# Antibody substitutions against a DUF1542 domain-containing protein

The target is the DUF1542 domain-containing protein from *Staphylococcus aureus*.

Target sequence: KATSNQDVSQVQTAGNQAIEQVHANEIPKAKIDANKDVDKQVQALIDEIDQNPNLTDKEKQALKDRINQILQQGHNDINNAMTKEEIEQAKERLAQALQDIKDLVKAKEDAKNAIKALANAK

Starting antibody Fv, with each chain numbered sequentially: VH: QVQLVQSGAEVKKPGASVKVSCKGSGYLSILLIIHWVRQAPGQRLEWIGEIILFNGKTKYNQKFKGRVTLTVDISASTAYMELSSLRSEDTAVYYCARSTVISTMGPDIWGQGTLVTVSS VL: DVVMTQSPLSLPVTPGEPASISCRSSQSLLHSDGDNYLNWYLQKPGQSPQLLIYGASNRASGVPDRFSGSGSGTDFTLKISRVEAEDVGVYYCMQSLQTPYTFGQGTKVEIK

In silico complex, binder last:
């Protein structure tokens, strides 16, 4: 059986290999988690659009087409990222682009409500 | 781009069931719809059904009502089609294919196909 | 079910010549969103189907520009401006407007 010095060296080598293996997996796992997170944000927005009574079918599909482009860019940015910071920046760019879509939908709703209010006051 | 890899060929007797798997080669977005389509020898493609990944909702071709079950295991990135009460006319190549809930595009990524042979 | 009817069912071609395939649906495929839910697929011998055209006229990514689609409502056409040897196989139209989604009978394109 190995001496205590050889036993300590073997344990240290195995531990170092395990640590290196964990570090090598950090970016791929972070990309998977980020892609899941952005998909959930997109799903929520799609549900809001589908349920919106102030949007026509054509308007809903036009918004979904824009969201699909935003999602494709987000997936590409996340998959091309080389650091966790770049992954988070990609997520933030996508979140901002989705917020712009939400703002557009809100503006459409406000305009419809204003027209309705003017018609009723007449 | 995700690839769809299907389980291997199956030989079954009439009355048995078959379960075909369809695994994504990487992250399988919950925004996908997985379709199942079959093609009997010399016949046209025939749509079996679909499952929406984010909520598990299914739609089935009524031709297969009661015999087909579609499921998904999101953690394994794998969709399944189970066809029961097999008959010789169920002999076909079975494909999975994906589309997305946010596009009008039909299924654009297809698995390699799984031959299911039903013989007495 | 929406019935999809292709013609011709067999199309022998000479490389370099144009080819045209017709697809008719028993119901309009034009949705209120302004899109026609009509797709074209090519199934090469021994392979899975490959999407060529969606929305009646949009080429899928990576599809050569010699393929074009046209039509609206119930009448659709796939054209290949100059057939190449690699274009042989069975072409299917497919409607994705309403379930069950349905395919045409197929048009087998082969070299004379």

All the structures and outcomes here are computed predictions, and none has been checked by experiment.

## Light Asp33Glu

Light Asp33, in CDR-L1, rests against the target's Asp57 and Gln61. What happens when its side chain keeps its charge but grows by one carbon?

Prediction: a loss against the starting design, which remains the template for the next substitution. The variant cannot be placed reliably on the target, so its contacts are unknown. Since the charge is unchanged, side-chain length probably matters here.

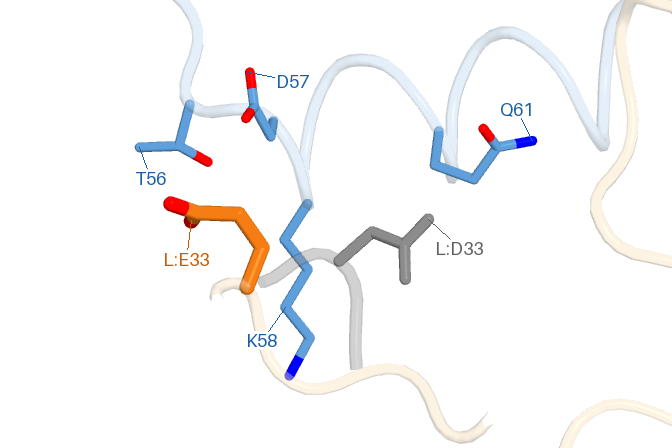
Light Asp33Glu beside target Thr56, Asp57, Lys58 and Gln61, with the old side chain gray, the new one orange and the target's residues blue. Each close-up shows one of several predicted models, with close polar atoms joined by dashes; the text counts only contacts that most of the models share.

## Heavy Leu31Ile

Heavy Leu31, in CDR-H1, lies against Asp39, Val42 and Gln43 on a target helix. How does its isomer isoleucine compare?

Prediction: a loss, so the template keeps leucine. No dependable binding geometry emerges. Isoleucine branches closer to the backbone, which may put bulk in an awkward place and shorten its reach toward the helix.

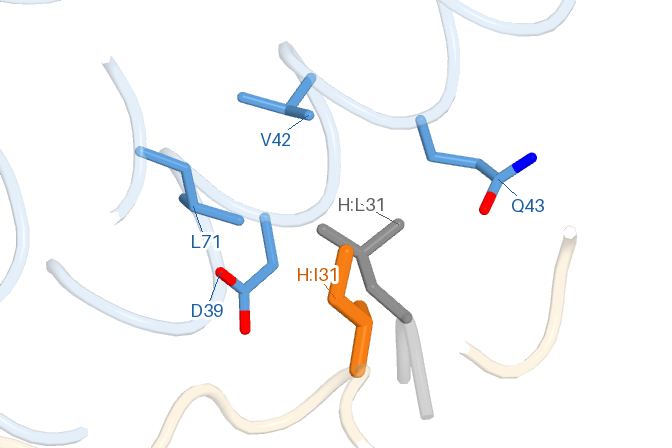
Heavy Leu31Ile with target Asp39, Val42, Gln43 and Leu71.

## Heavy Ser29Gly

In the same loop, heavy Ser29 forms a hydrogen bond with target Asp39. What is the effect of removing its side chain?

Prediction: glycine brings a loss and is set aside. The modelled complex is uncertain, but glycine has no hydroxyl to offer a carboxylate, and it may also loosen the loop.

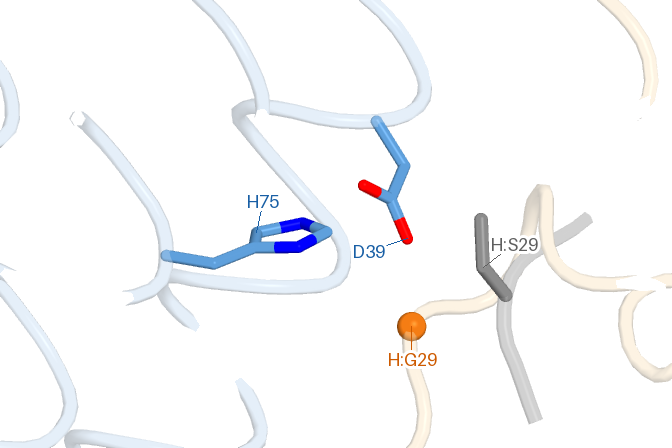
Heavy Ser29Gly with target Asp39 and His75.

## Heavy Ile30Val

Heavy Ile30, also in CDR-H1, leans on target Asp39. Does trimming it by one carbon to valine make a difference?

Prediction: it does, and the result is a loss. Isoleucine stays. The variant has no trustworthy placement to inspect, though the shorter side chain plausibly covers less of the helix surface.

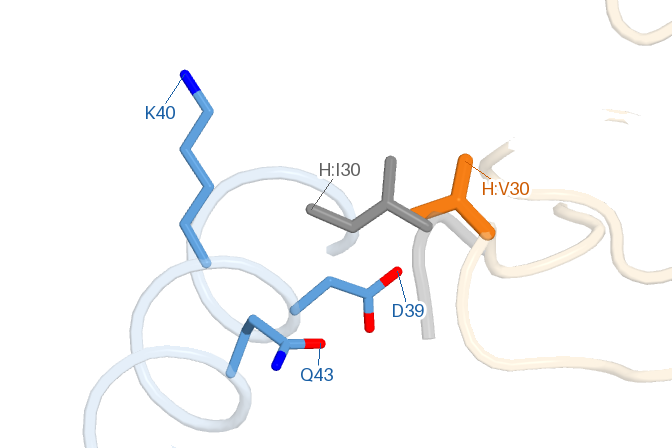
Heavy Ile30Val with target Asp39, Lys40 and Gln43.

## Heavy Leu31Trp

Heavy Leu31 contacts target Asp39, Val42 and Gln43. What does a much larger tryptophan do in its place?

Prediction: essentially no change, and the template retains leucine. Tryptophan keeps those contacts, reaches target Ile46 and Leu71, and donates a hydrogen bond to the backbone of target Asp39. Elsewhere, target Asn68 gains a hydrogen bond with heavy Thr100 and a contact with heavy Ser103.

The site appears to tolerate bulk better than it tolerates isoleucine's early branch. The contacts do not explain why a richer interface yields no advantage.

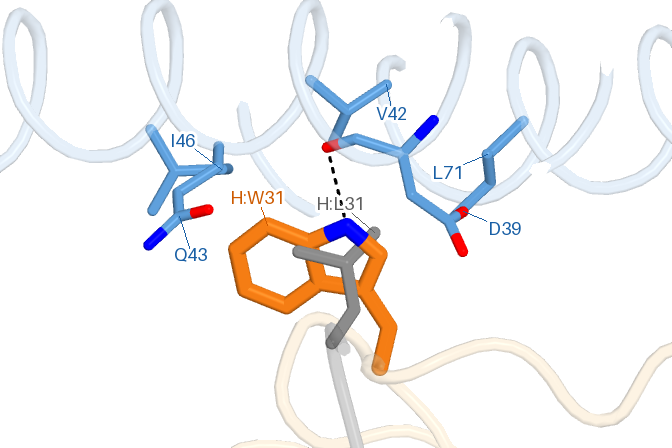
Heavy Leu31Trp with target Asp39, Val42, Gln43, Ile46 and Leu71.

## Light Asp35Asn

Light Asp35, in CDR-L1, only grazes target Gln61. What follows from exchanging its carboxylate for a neutral amide?

Prediction: a gain, and this design becomes the template. Light Asn35 is just as marginal a partner for target Gln61. Meanwhile, heavy Leu31 picks up target Leu71, and light Asp33 loses its contact with target Gln61.

These shifts offer no clear explanation. One possibility is that a less negative loop sits more comfortably near target Asp57.

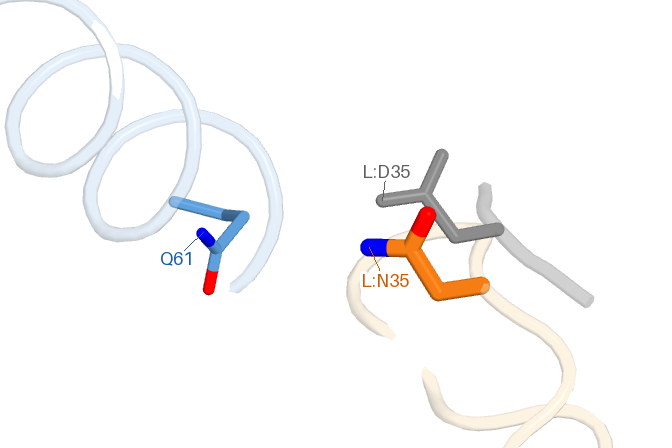
Light Asp35Asn with target Gln61.

## Light Gly34Asn

Light Gly34, in CDR-L1, brushes target Lys58. How does the design respond to an asparagine here?

Prediction: with a large loss, leaving the template as it is. The variant's position on the target is unresolved. Glycine can adopt backbone angles that strain most other residues, so the loop may depend on that freedom, or it may simply lack room for a side chain.

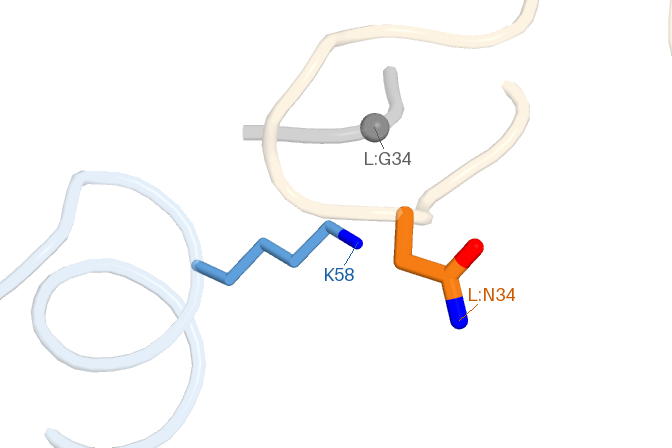
Light Gly34Asn with target Lys58.

## Light Ser32Gly

Light Ser32, in CDR-L1, sits against target Asp57 and forms a hydrogen bond with it. What if it becomes glycine?

Prediction: a loss, and serine is retained. The complex is too uncertain for its contacts to be read. A likely cause is removal of the hydroxyl, a small hydrogen-bond donor well suited to aspartate.

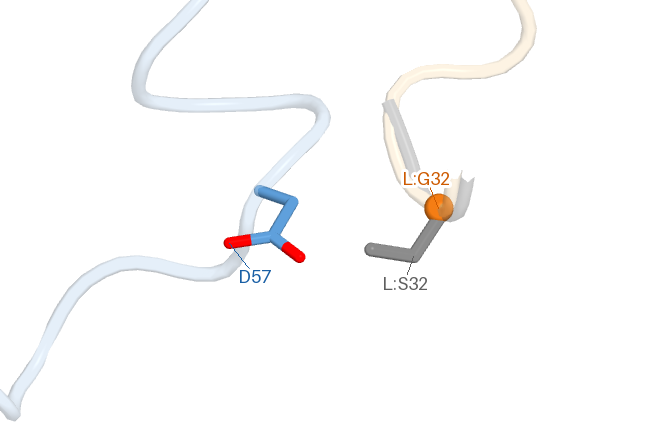
Light Ser32Gly, overlaid on the earlier design's pose, with target Asp57.

## Heavy Ser29Tyr

Heavy Ser29 is hydrogen-bonded to target Asp39. How does tyrosine, which carries its hydroxyl on an aromatic ring, fare in that role?

Prediction: the loss is large, so serine stays. No reliable arrangement is found for this design. Tyrosine probably holds its hydroxyl too far out and crowds the interface. Taken with the glycine result, this suggests that the position needs a donor on a short side chain.

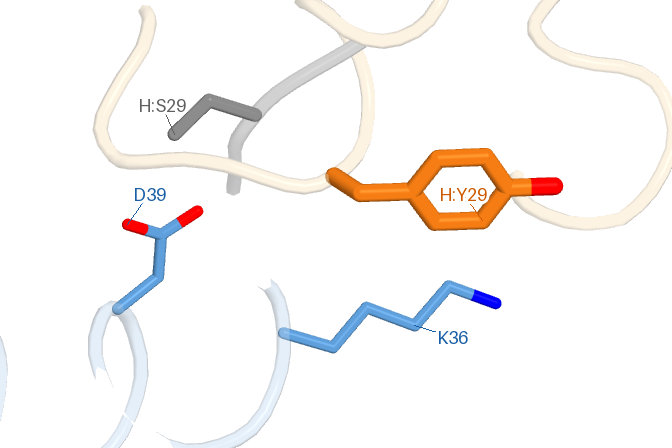
Heavy Ser29Tyr, overlaid on the earlier design's pose, with target Lys36 and Asp39.

## Light His31Leu

Light His31, in CDR-L1, makes only glancing contact with target Asp57. What comes of replacing its polar ring with leucine?

Prediction: a large loss, and the template keeps histidine. The variant cannot be positioned with confidence, and so faint an original contact hardly accounts for the outcome. Histidine may support the loop's shape or suit the acidic surroundings better than a hydrocarbon does.

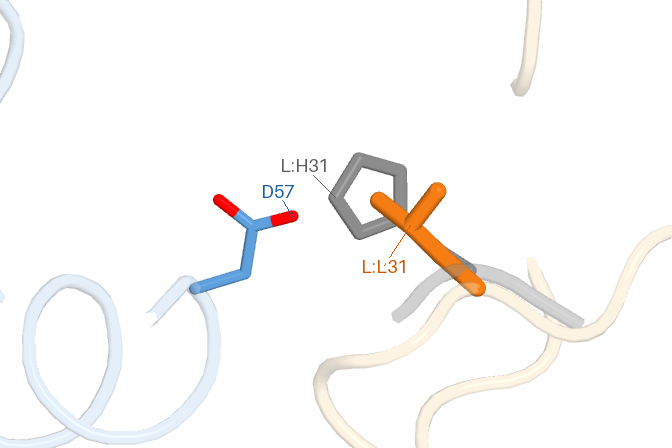
Light His31Leu, overlaid on the earlier design's pose, with target Asp57.

## Light Asp33Thr

In the current template, light Asp33 contacts target Asp57. What happens when neutral threonine replaces the binder's half of this acidic pair?

Prediction: threonine causes a large loss and is not carried forward. Its binding geometry remains unclear. Glutamate also loses here, so charge alone explains little. Aspartate's particular combination of a short side chain and a carboxylate may help organize CDR-L1.

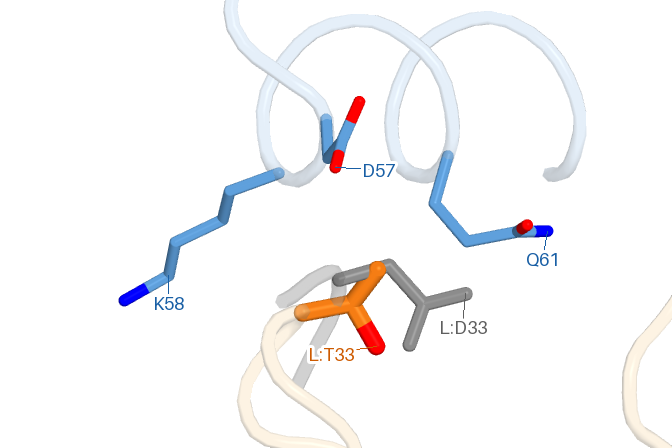
Light Asp33Thr with target Asp57, Lys58 and Gln61.

## Heavy Ile102Leu

Heavy Ile102, in CDR-H3, touches target Ile46 and Asn68. What changes when leucine moves the branch one carbon outward?

Prediction: a gain, and the substitution joins light Asp35Asn in the template. Heavy Leu102 keeps the old contacts and adds target Val42, Lys64 and Ile67, while its backbone forms a hydrogen bond with target Gln61. Light Asp33 regains target Gln61, and heavy Leu31 lets go of target Leu71.

Leucine's shape seems to fit better between the target's helices, where valine, isoleucines and the carbon stem of a lysine offer a nonpolar surface.

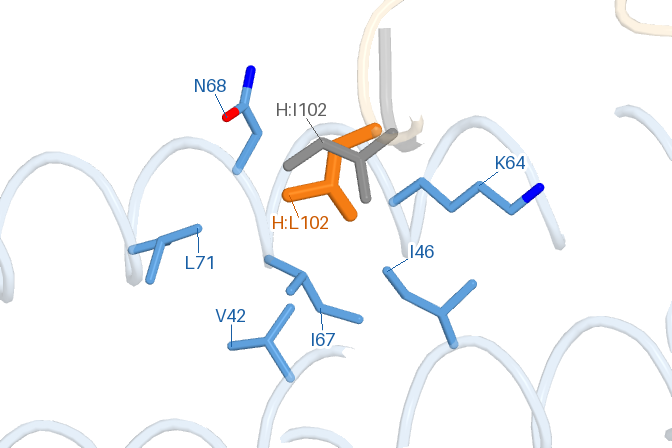
Heavy Ile102Leu with target Val42, Ile46, Lys64, Ile67, Asn68 and Leu71.

## Light Ser32Asp

Light Ser32 still touches target Asp57 and shares a hydrogen bond with it. How does aspartate behave in this spot?

Prediction: a loss, so the template is unchanged. The hydrogen bond disappears, and the new carboxylate lies close to that of target Asp57. Heavy Leu102 also loses contact with target Lys64. Repulsion probably contributes, and aspartate, like glycine, lacks the side-chain donor that serine supplies.

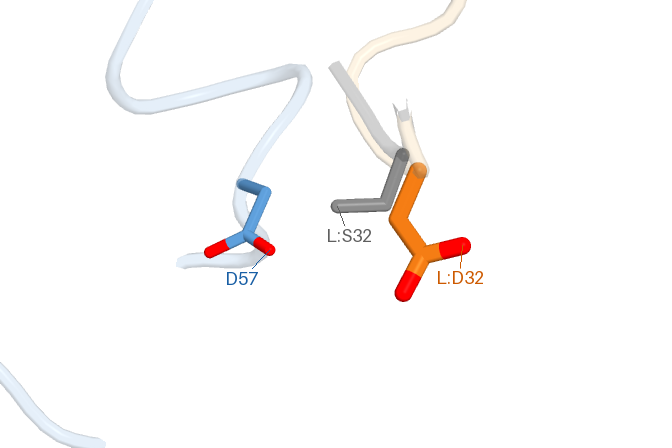
Light Ser32Asp with target Asp57.

## Heavy Phe54Asn

Heavy Phe54, in CDR-H2, rests on target Gln43. What is the result of trading its aromatic ring for a small amide?

Prediction: asparagine gives a gain and enters the template. Heavy Asn54 still contacts target Gln43, which heavy Ile30 now reaches too. Heavy Tyr27 adds a hydrogen bond to the backbone of target Asn35 and no longer lies snugly against target Asp39, though its hydrogen bond to that residue persists.

A smaller, polar side chain may suit the target's glutamine better and give CDR-H1 room to settle along the helix.

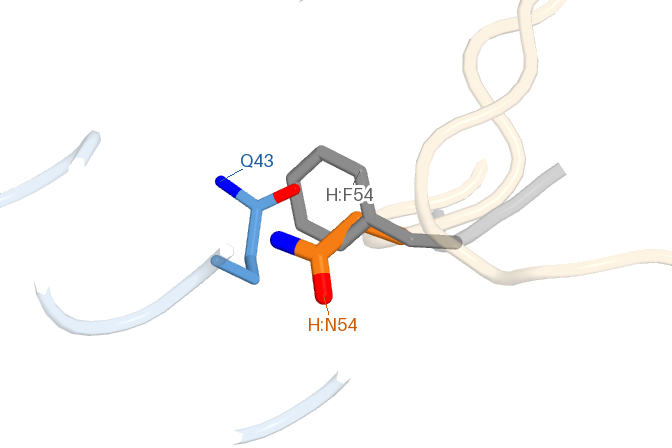
Heavy Phe54Asn with target Gln43.

## Light Gly34Lys

Light Gly34 lies just within reach of target Lys58. What does a long, positively charged lysine do here?

Prediction: a large loss, and glycine remains. No credible placement emerges. Repulsion from target Lys58 could play a part, but neutral asparagine also loses heavily, making restricted space or backbone geometry the likelier shared cause.

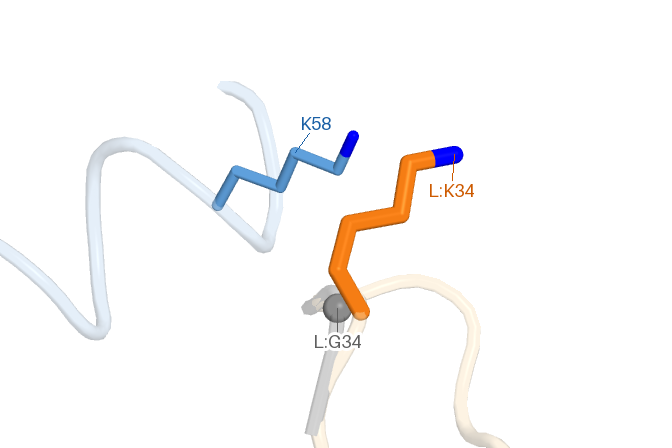
Light Gly34Lys, overlaid on the earlier design's pose, with target Lys58.

## Light Asp35Asn + heavy Ile102Leu + heavy Phe54Asn

The best design in the series combines these three substitutions. It shows a large predicted gain over the start, and its interface is modelled with confidence.

Final sequence: VH: QVQLVQSGAEVKKPGASVKVSCKGSGYLSILLIIHWVRQAPGQRLEWIGEIILNNGKTKYNQKFKGRVTLTVDISASTAYMELSSLRSEDTAVYYCARSTVLSTMGPDIWGQGTLVTVSS VL: DVVMTQSPLSLPVTPGEPASISCRSSQSLLHSDGNNYLNWYLQKPGQSPQLLIYGASNRASGVPDRFSGSGSGTDFTLKISRVEAEDVGVYYCMQSLQTPYTFGQGTKVEIK

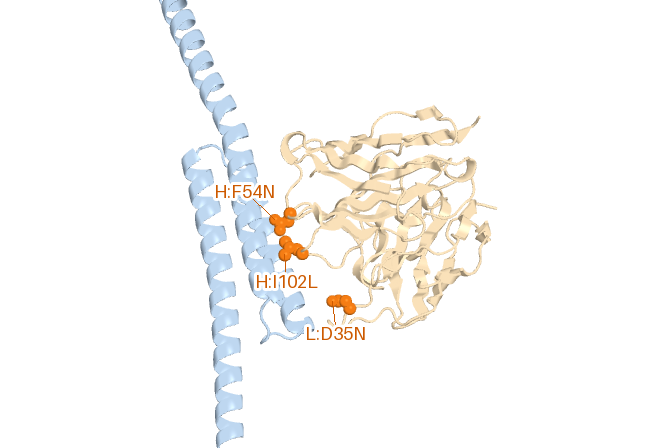
The whole final complex, with the target pale blue, the binder pale orange and the side chains that differ from the start as orange spheres.

## What this target wants from a binder

The predictions favor a nonpolar anchor between the target's helices, flanked by small polar groups. Heavy Leu102 is that anchor, contacting target Val42, Ile46, Lys64, Ile67 and Asn68, and it is preferred to isoleucine. Its backbone and heavy Thr104 both engage target Gln61.

Around target Asp39, the modelled interface uses hydrogen bonds from heavy Tyr27 and Ser29, supported by the nonpolar heavy Ile30 and Leu31. On the heavy chain, the predictions favor serine over glycine or tyrosine at 29, isoleucine over valine at 30, and leucine or tryptophan over isoleucine at 31. Beside target Gln43, they prefer asparagine to phenylalanine at heavy 54.

Near target Asp57, they favor keeping light His31, the donor Ser32, the short acidic Asp33 and Gly34, followed by a neutral asparagine at light 35. The changes to avoid are an acid or glycine at light 32, glutamate or threonine at light 33, leucine at light 31, and asparagine or lysine at light 34. Those last two positions make little contact in the templates where they are varied, yet changing them brings large predicted losses, so a residue at the edge of the interface is not necessarily free to vary.